The target is a TIGR02444 family protein from Sphingomonadales, or possibly one domain of it. The site is largely helical, with two short loops, and mixes hydrophobic side chains with charged ones. The binder is a 116-residue nanobody. All structures and binding effects here are computed, and none has been measured in a laboratory.

Target sequence: MTVARLSREACSLWQFSLAVYEQPQVPPACLMLQDCYGVDVNLLLYAGWRAWRGDALSDAGCVSALRRSDIWRQELVFPLRALRRRAGDLARENPGFAQAYAAVKSCELELEKQQQAMLADGWVHDQGAEADIATTLQVFAASMGIIEEGEVKPALATITAAMESIAR

Starting nanobody: QVQLVESGGGLVQPRGSLRLSCAASGFDIFLYATSWYRQAPGKEREMVSTIYGYNGVTNYSDSVKGRFTISRDNAKNTVYLHMNSLKPEDTAVYYCNARGARLNPWGQGTQVTVSS

Structure prediction before any mutation:
Amino acid sequence: MTVARLSREACSLWQFSLAVYEQPQVPPACLMLQDCYGVDVNLLLYAGWRAWRGDALSDAGCVSALRRSDIWRQELVFPLRALRRRAGDLARENPGFAQAYAAVKSCELELEKQQQAMLADGWVHDQGAEADIATTLQVFAASMGIIEEGEVKPALATITAAMESIAR
Amino acid sequence: QVQLVESGGGLVQPRGSLRLSCAASGFDIFLYATSWYRQAPGKEREMVSTIYGYNGVTNYSDSVKGRFTISRDNAKNTVYLHMNSLKPEDTAVYYCNARGARLNPWGQGTQVTVSS
Repeated sequence: MTVARLSREACSLWQFSLAVYEQPQVPPACLMLQDCYGVDVNLLLYAGWRAWRGDALSDAGCVSALRRSDIWRQELVFPLRALRRRAGDLARENPGFAQAYAAVKSCELELEKQQQAMLADGWVHDQGAEADIATTLQVFAASMGIIEEGEVKPALATITAAMESIAR
Repeated sequence: QVQLVESGGGLVQPRGSLRLSCAASGFDIFLYATSWYRQAPGKEREMVSTIYGYNGVTNYSDSVKGRFTISRDNAKNTVYLHMNSLKPEDTAVYYCNARGARLNPWGQGTQVTVSS
């Protein structure tokens, strides 16, 4: 185990995700994957983070990660995200709704942080998984059946470059 | 064993409606992109609609947008295609396909015929 590897093991999924998302090209690529192809961005970040740390997910690892947080996402995150979008529409028409809208946004963020904590807490070594970030994200997209959609590979390349730029 | 079985096809009058079902076994449709395709006699198979795994985002070809709705029921492991305002040019064999499953399965098809 090297000093660089130890440093990467100290960086949490949430810290990694924030550093990746601060890069201006990342949010549009993630939004496109989410809105056009149904990608769970937290799961994508988790897969990339595992590879960045040197413990990449296999196909089976990706499926396991999807299932680990499924109830949380289906019953809490997705309904709240839908509510937040509707509340945003109403707040644009009714300024008096602004504080309620802000509260819903804050709640959504906390649920997404919890989803990431659930993904990271369920960590199991994927035995011999030595794939780089690019390969890992391509395997992720292939597991979801979207790798051949025309916009997906360029978006993954953008996100991969952003992840690779994160300091040790 | 990975399998998709379509049902719900039939003969319908113009401007009528049908609901097609695509029942999956051997895998969980929640995790994968599932698409409806159609093939009219002498034509290439064309994409009609897709529901993507996990988040359930949908996409439609221009020829059916606004008339057809794709949906799924994860508890029944089934994808549906609700077809409204049907036209004679919608006449085809309709197939479902899942991507991301190891074998990338196709169903055997269900005939939809819109009388002219």

Numbering runs sequentially along each chain and follows no antibody scheme. In the starting model, the nanobody's CDR1 lies against target L66, D70, M144 and G145. CDR2 covers the target's G38–D40 loop and its surroundings, and R99 of CDR3 pairs with target E149. Each step makes replacements in the reference, the best design so far, and is compared with it.

## Step 1: A33V and V57R

Together, A33V in CDR1 and V57R in CDR2 are predicted to impair binding. In the reference, A33 makes a main-chain hydrogen bond with target M144 and sits against G145, while V57 rests on target D35, C36 and G38. The variant has no reliable placement. Both replacements add bulk near a target glycine, where the backbone may leave little room, but either could be responsible.

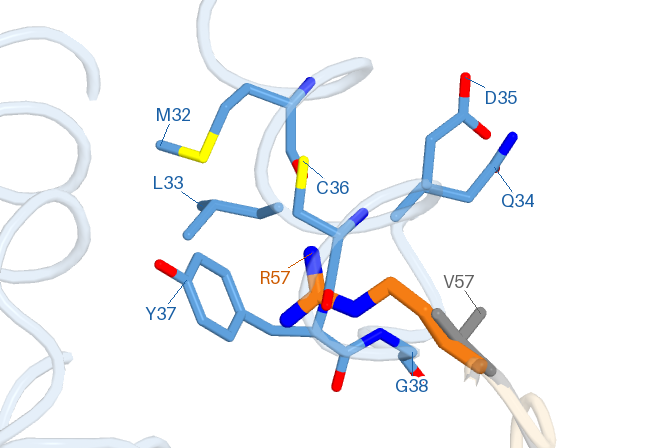
V57R laid onto the earlier design's pose near target D35, C36 and G38, with the old side chain gray, the new one orange and target residues blue. Dashes in these pictures mark polar contacts in a single prediction; the discussion ignores those that don't recur across predictions.

## Step 2: F30H and Y54K

With F30H in CDR1 and Y54K in CDR2, the design comes out far behind in the prediction. F30 lies against target D70, and Y54 fits among target D40, L43, L66, R73 and M144. Lysine gives up a ring in a partly hydrophobic pocket and brings positive charge near R73. That is a plausible cost, though F30H may contribute and the model settles on no clear arrangement.

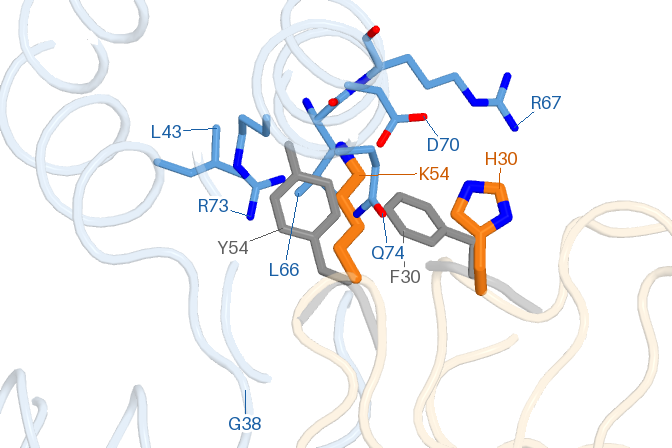
Y54K and F30H laid onto the earlier design's pose, with target L43, L66, D70 and R73.

## Step 3: Y52D

Y52D, in CDR2, is expected to hurt badly. The tyrosine packs against target Y37, I146 and E149 and hydrogen-bonds to E149. Aspartate removes the ring and puts an acid near that glutamate, which probably explains why no convincing complex emerges.

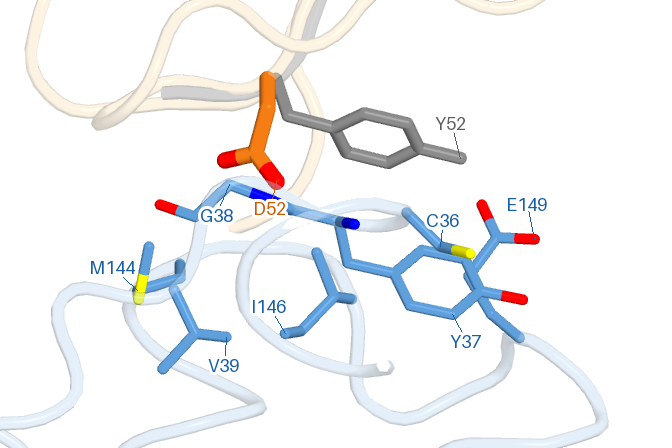
Y52D laid onto the earlier design's pose, with target Y37, I146 and E149.

## Step 4: L31I and Y54H

When L31I in CDR1 accompanies Y54H, the modelled interface improves. Residue 31 moves its contact from target L66 to V63. H54 keeps the tyrosine's contacts with target D40, L66 and M144, and now touches V39 and F140. It also hydrogen-bonds to the D40 backbone, while its own main chain bonds to R73. Nearby, the nanobody's F30 settles on target L66 and R67, and N55 gains a main-chain bond with G38.

A smaller ring with polar nitrogens seems suited to a hydrophobic pocket edged by exposed backbone, but this step cannot divide the credit. Both replacements enter the reference.

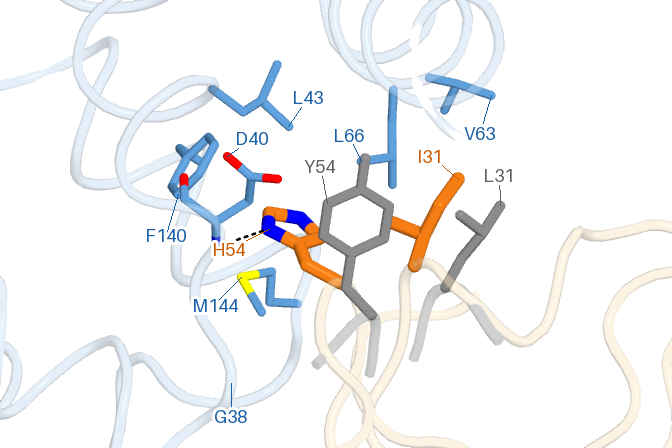
Y54H and L31I, with target D40, V63, L66, F140 and M144.

## Step 5: I31T and R99N

I31T with R99N is predicted to impair binding severely. In the reference, I31 touches target V63, and R99 forms a salt bridge with target E149 while packing on G145 and bonding to its backbone. Threonine offers less hydrophobic surface, and asparagine lacks arginine's charge and reach. The variant cannot be placed with confidence, and either loss could matter.

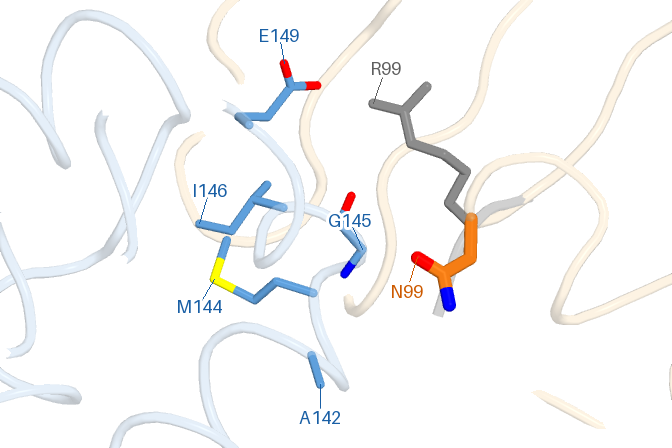
R99N laid onto the earlier design's pose, with target G145 and E149.

## Step 6: Y52F

The Y52F variant comes out behind in the prediction. Phenylalanine packs on target Y37 and I146 just as tyrosine does, and in this reference Y52 no longer bonds to E149. The visible loss is elsewhere, in the hydrogen bond from the nanobody's R99 to the target's G145 backbone. The hydroxyl may help organize this corner, but the contacts do not establish that.

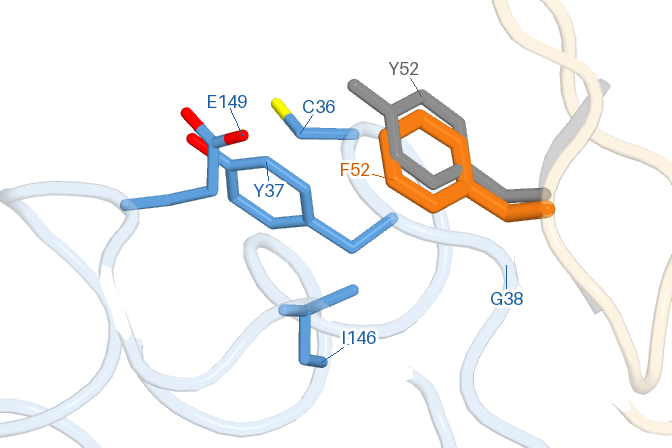
Y52F, with target Y37, I146 and E149.

## Step 7: Y32F and N55T

Combining Y32F in CDR1 with N55T in CDR2 is expected to hurt considerably. Y32 rests on target S143. N55 hydrogen-bonds to the target backbone at G38 and V39 and to R73, and packs against F78. A short, branched threonine is unlikely to reproduce that network, although the lost hydroxyl at 32 may also count. The variant's position on the target is uncertain.

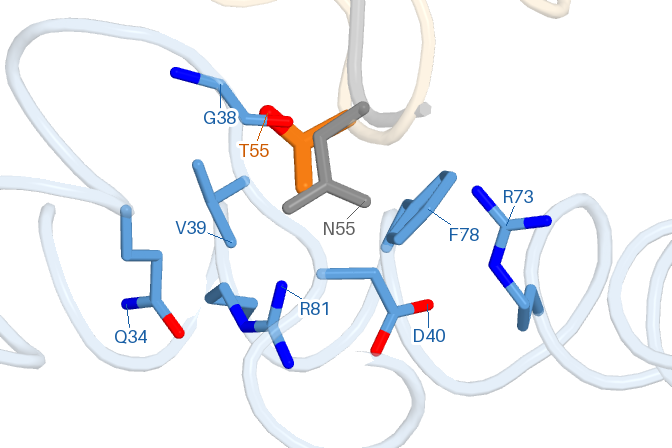
N55T, with target G38, V39, R73 and F78.

## Step 8: T34V and H54Y

T34V in CDR1, together with H54Y, leaves predicted binding about level. Neither threonine nor valine at 34 makes steady contact with the target. Tyrosine at 54 keeps target L66 and M144 but loses histidine's hydrogen bonds and its packing on V39, D40 and F140. The contacts do not explain why this costs so little, and an indirect effect of T34V cannot be excluded. The reference keeps T34 and H54.

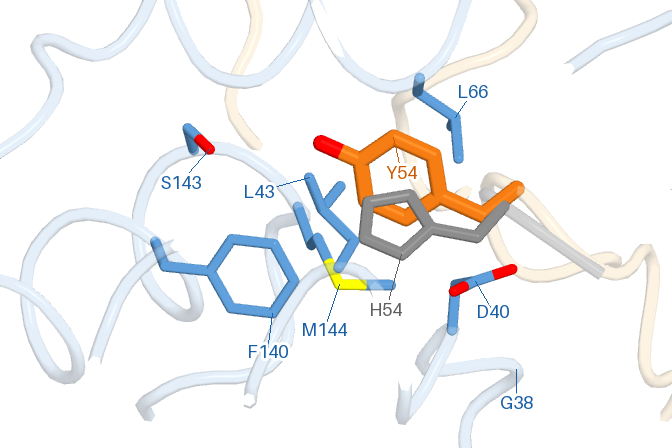
H54Y, with target D40, L66, F140 and M144.

## Step 9: V57G and R99K

Under V57G and R99K, the modelled interface deteriorates sharply. Glycine removes the side chain that rests on target D35 and G38 and probably loosens CDR2. Lysine keeps the charge at 99 but lacks the broad guanidinium group with which arginine can engage both target E149 and the G145 backbone. No dependable pose results, and the two effects cannot be separated.

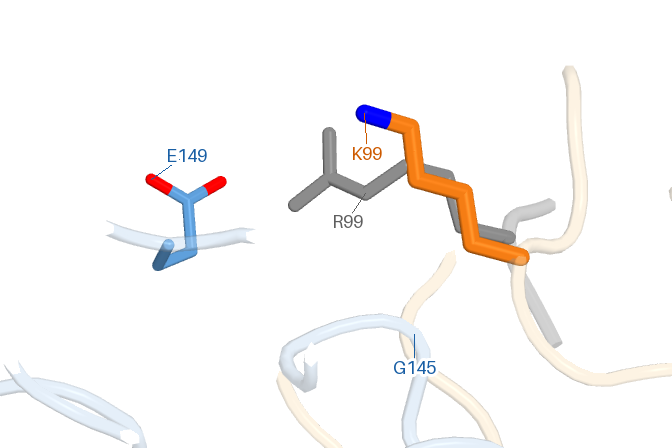
R99K, with target G145 and E149.

## Step 10: N55Q

N55Q is predicted to impair binding. Glutamine retains the main-chain bond with target G38, the bond to the V39 backbone and the packing on F78. However, it loses the side-chain bond to G38 and exchanges target R73 for R81, while the nanobody's R99 stops packing on G145. The extra methylene apparently carries the amide past its best position.

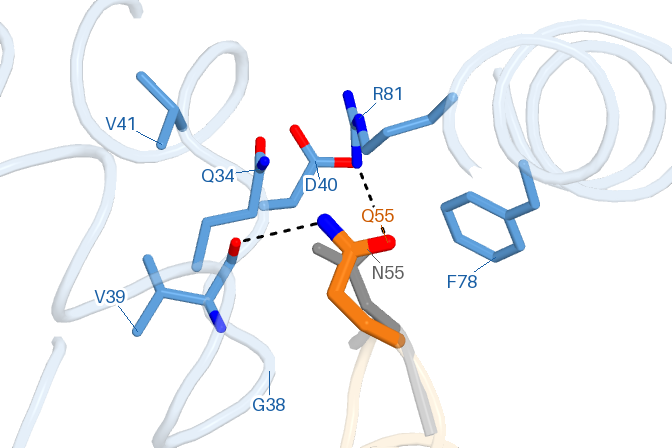
N55Q, with target G38, V39, F78 and R81.

## Step 11: N55F

N55F comes out well behind in the prediction. Although target F78 is close by, a phenyl ring cannot replace asparagine's side-chain bonds to target G38, V39 and R73, and it may crowd the loop. The model finds no trustworthy binding mode. Taken with glutamine, this suggests that both polarity and length matter here.

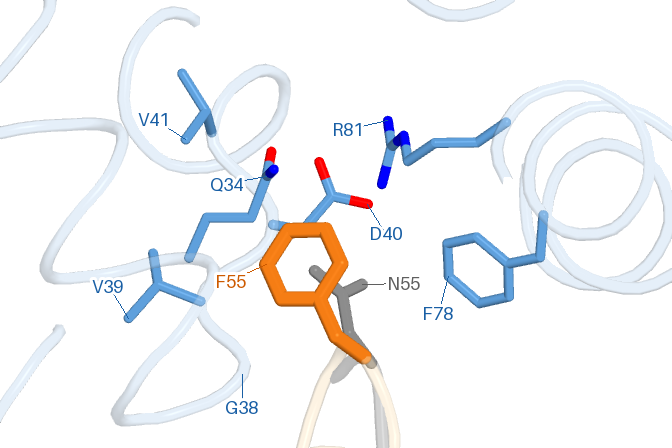
N55F laid onto the earlier design's pose, with target G38, V39 and F78.

## Step 12: Y52V

Y52V is expected to hurt a great deal. Valine is hydrophobic but probably too short to span target Y37 and I146, and the complex is left poorly defined. Of the replacements at 52, phenylalanine costs least, which points to the ring as the main requirement.

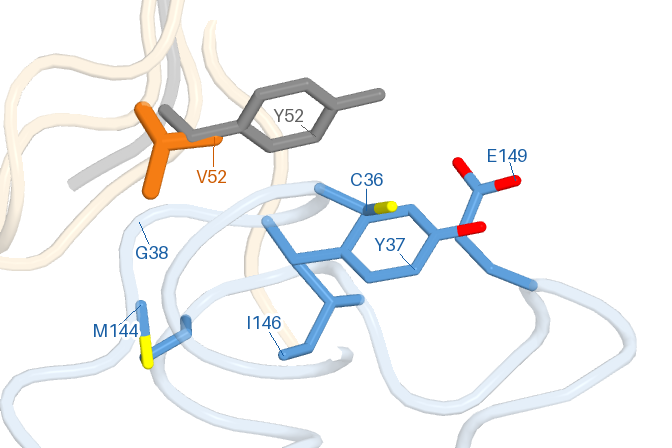
Y52V laid onto the earlier design's pose, with target Y37 and I146.

## Step 13: R99I

With R99I alone, the modelled interface deteriorates markedly. Isoleucine can neither pair with target E149 nor donate a side-chain bond to the G145 backbone, and the variant has no secure placement. This isolates the value of arginine at 99, which the paired replacements could only suggest.

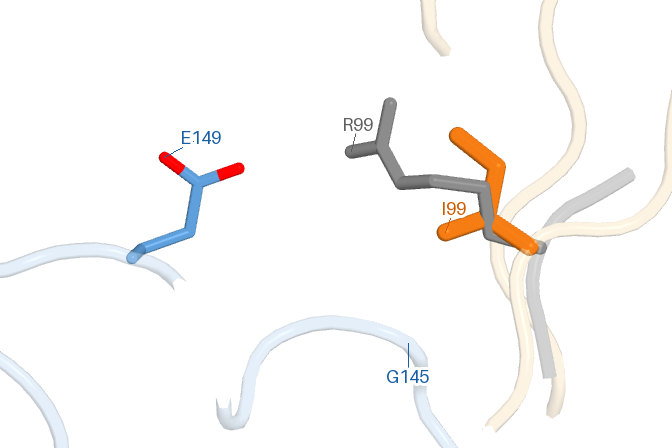
R99I, with target G145 and E149.

## Step 14: F30L

F30L is predicted to improve binding. Leucine packs on the same target residues as phenylalanine, L66 and R67, so the differences lie around it. The nanobody's D28 now touches target V63, Y32 bonds to D59, and N55 packs on D40, while V57 loses D35 and R99 loses its packing on G145. The smaller side chain may let CDR1 settle better against the helix. L30 joins the reference.

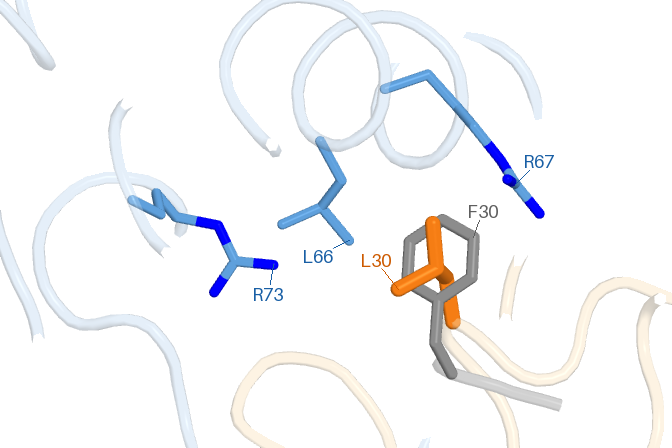
F30L, with target L66 and R67.

## Step 15: Y32H

Y32H is expected to help. Tyrosine packs on target S143 and reaches out to bond with D59. Histidine keeps the packing but bonds to the backbone of S143 itself, beside the main-chain link between the nanobody's A33 and target M144. This closer anchor appears to outweigh losing both the D59 bond and V57's contact with target Y37. H32 is carried forward.

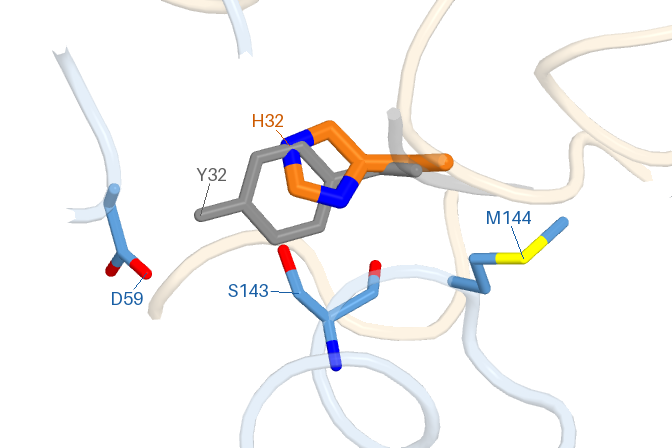
Y32H, with target D59, S143 and M144.

## Step 16: H54Y

Made alone in this reference, H54Y is predicted to impair binding substantially. Tyrosine still packs on target L43, L66, F140 and M144, but loses V39, D40 and the hydrogen bonds to D40 and R73. The nanobody's H32 also loses its packing on S143, although V57 regains D35.

Histidine's hold on the polar rim seems important here. The same replacement is roughly neutral in step 8, alongside T34V and with F30 and Y32 present, so the preference probably depends on the surrounding residues.

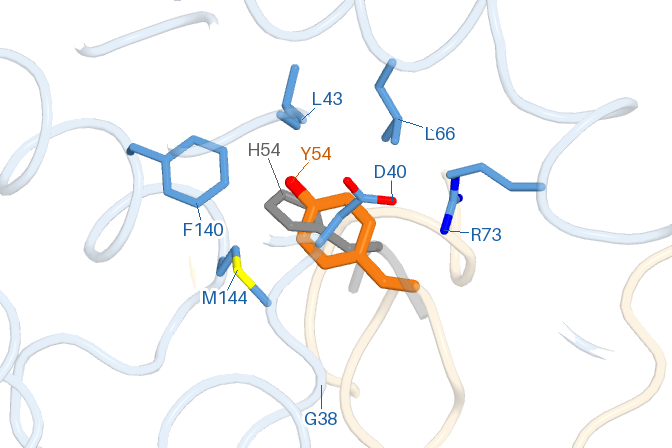
H54Y, with target D40, L43, L66, R73, F140 and M144.

## Step 17: H32F

H32F falls far behind in the prediction. Phenylalanine still packs on target S143 but has no polar atom to bond to its backbone. With the rest of the contacts unchanged, that hydrogen bond is the likeliest source of histidine's advantage.

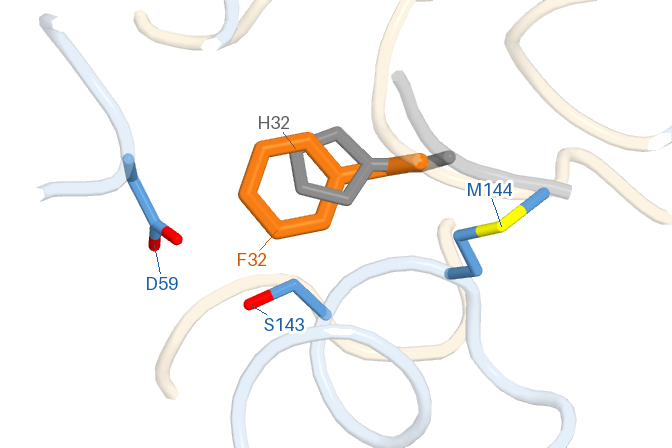
H32F, with target D59, S143 and M144.

## The resulting design

The best design is the reference from step 15, carrying F30L, L31I, Y32H and Y54H. It comes out far ahead of the starting nanobody in the prediction, with a confidently modelled interface.

Final nanobody: QVQLVESGGGLVQPRGSLRLSCAASGFDILIHATSWYRQAPGKEREMVSTIYGHNGVTNYSDSVKGRFTISRDNAKNTVYLHMNSLKPEDTAVYYCNARGARLNPWGQGTQVTVSS

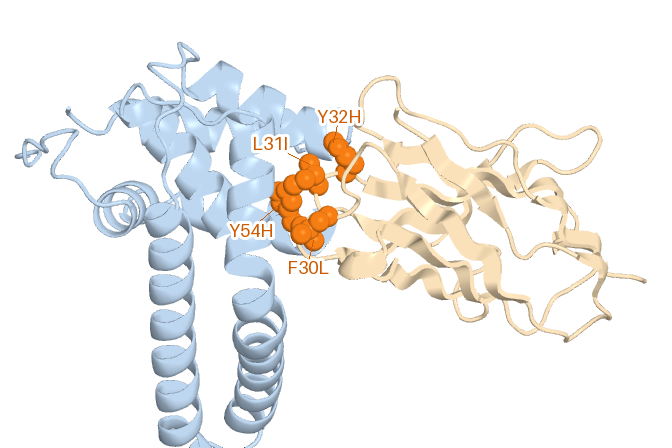
The whole final complex, with the target pale blue, the nanobody pale orange and the side chains that differ from the start as orange spheres.

## What this target wants

The predictions favor hydrogen bonds to the target's exposed backbone, made by side chains of the right length. On the nanobody, that means histidine at 32 for target S143, asparagine at 55 for G38 and V39, and, in the final context, histidine at 54, which bonds to D40 while packing on L43, L66, F140 and M144. They also favor tyrosine at 52 against target Y37 and I146, and arginine at 99 opposite E149.

Along the target's V63–R67 stretch, leucine at 30 is preferred to phenylalanine, with I31 packing beside it and D28 pairing with R67. A33 and V57 lie close to the target backbone and are reasonable to keep, though neither they nor I31 are tested alone.

The predictions argue against removing the ring at 52, lengthening the amide at 55, or putting purely hydrophobic side chains at 32, 55 or 99.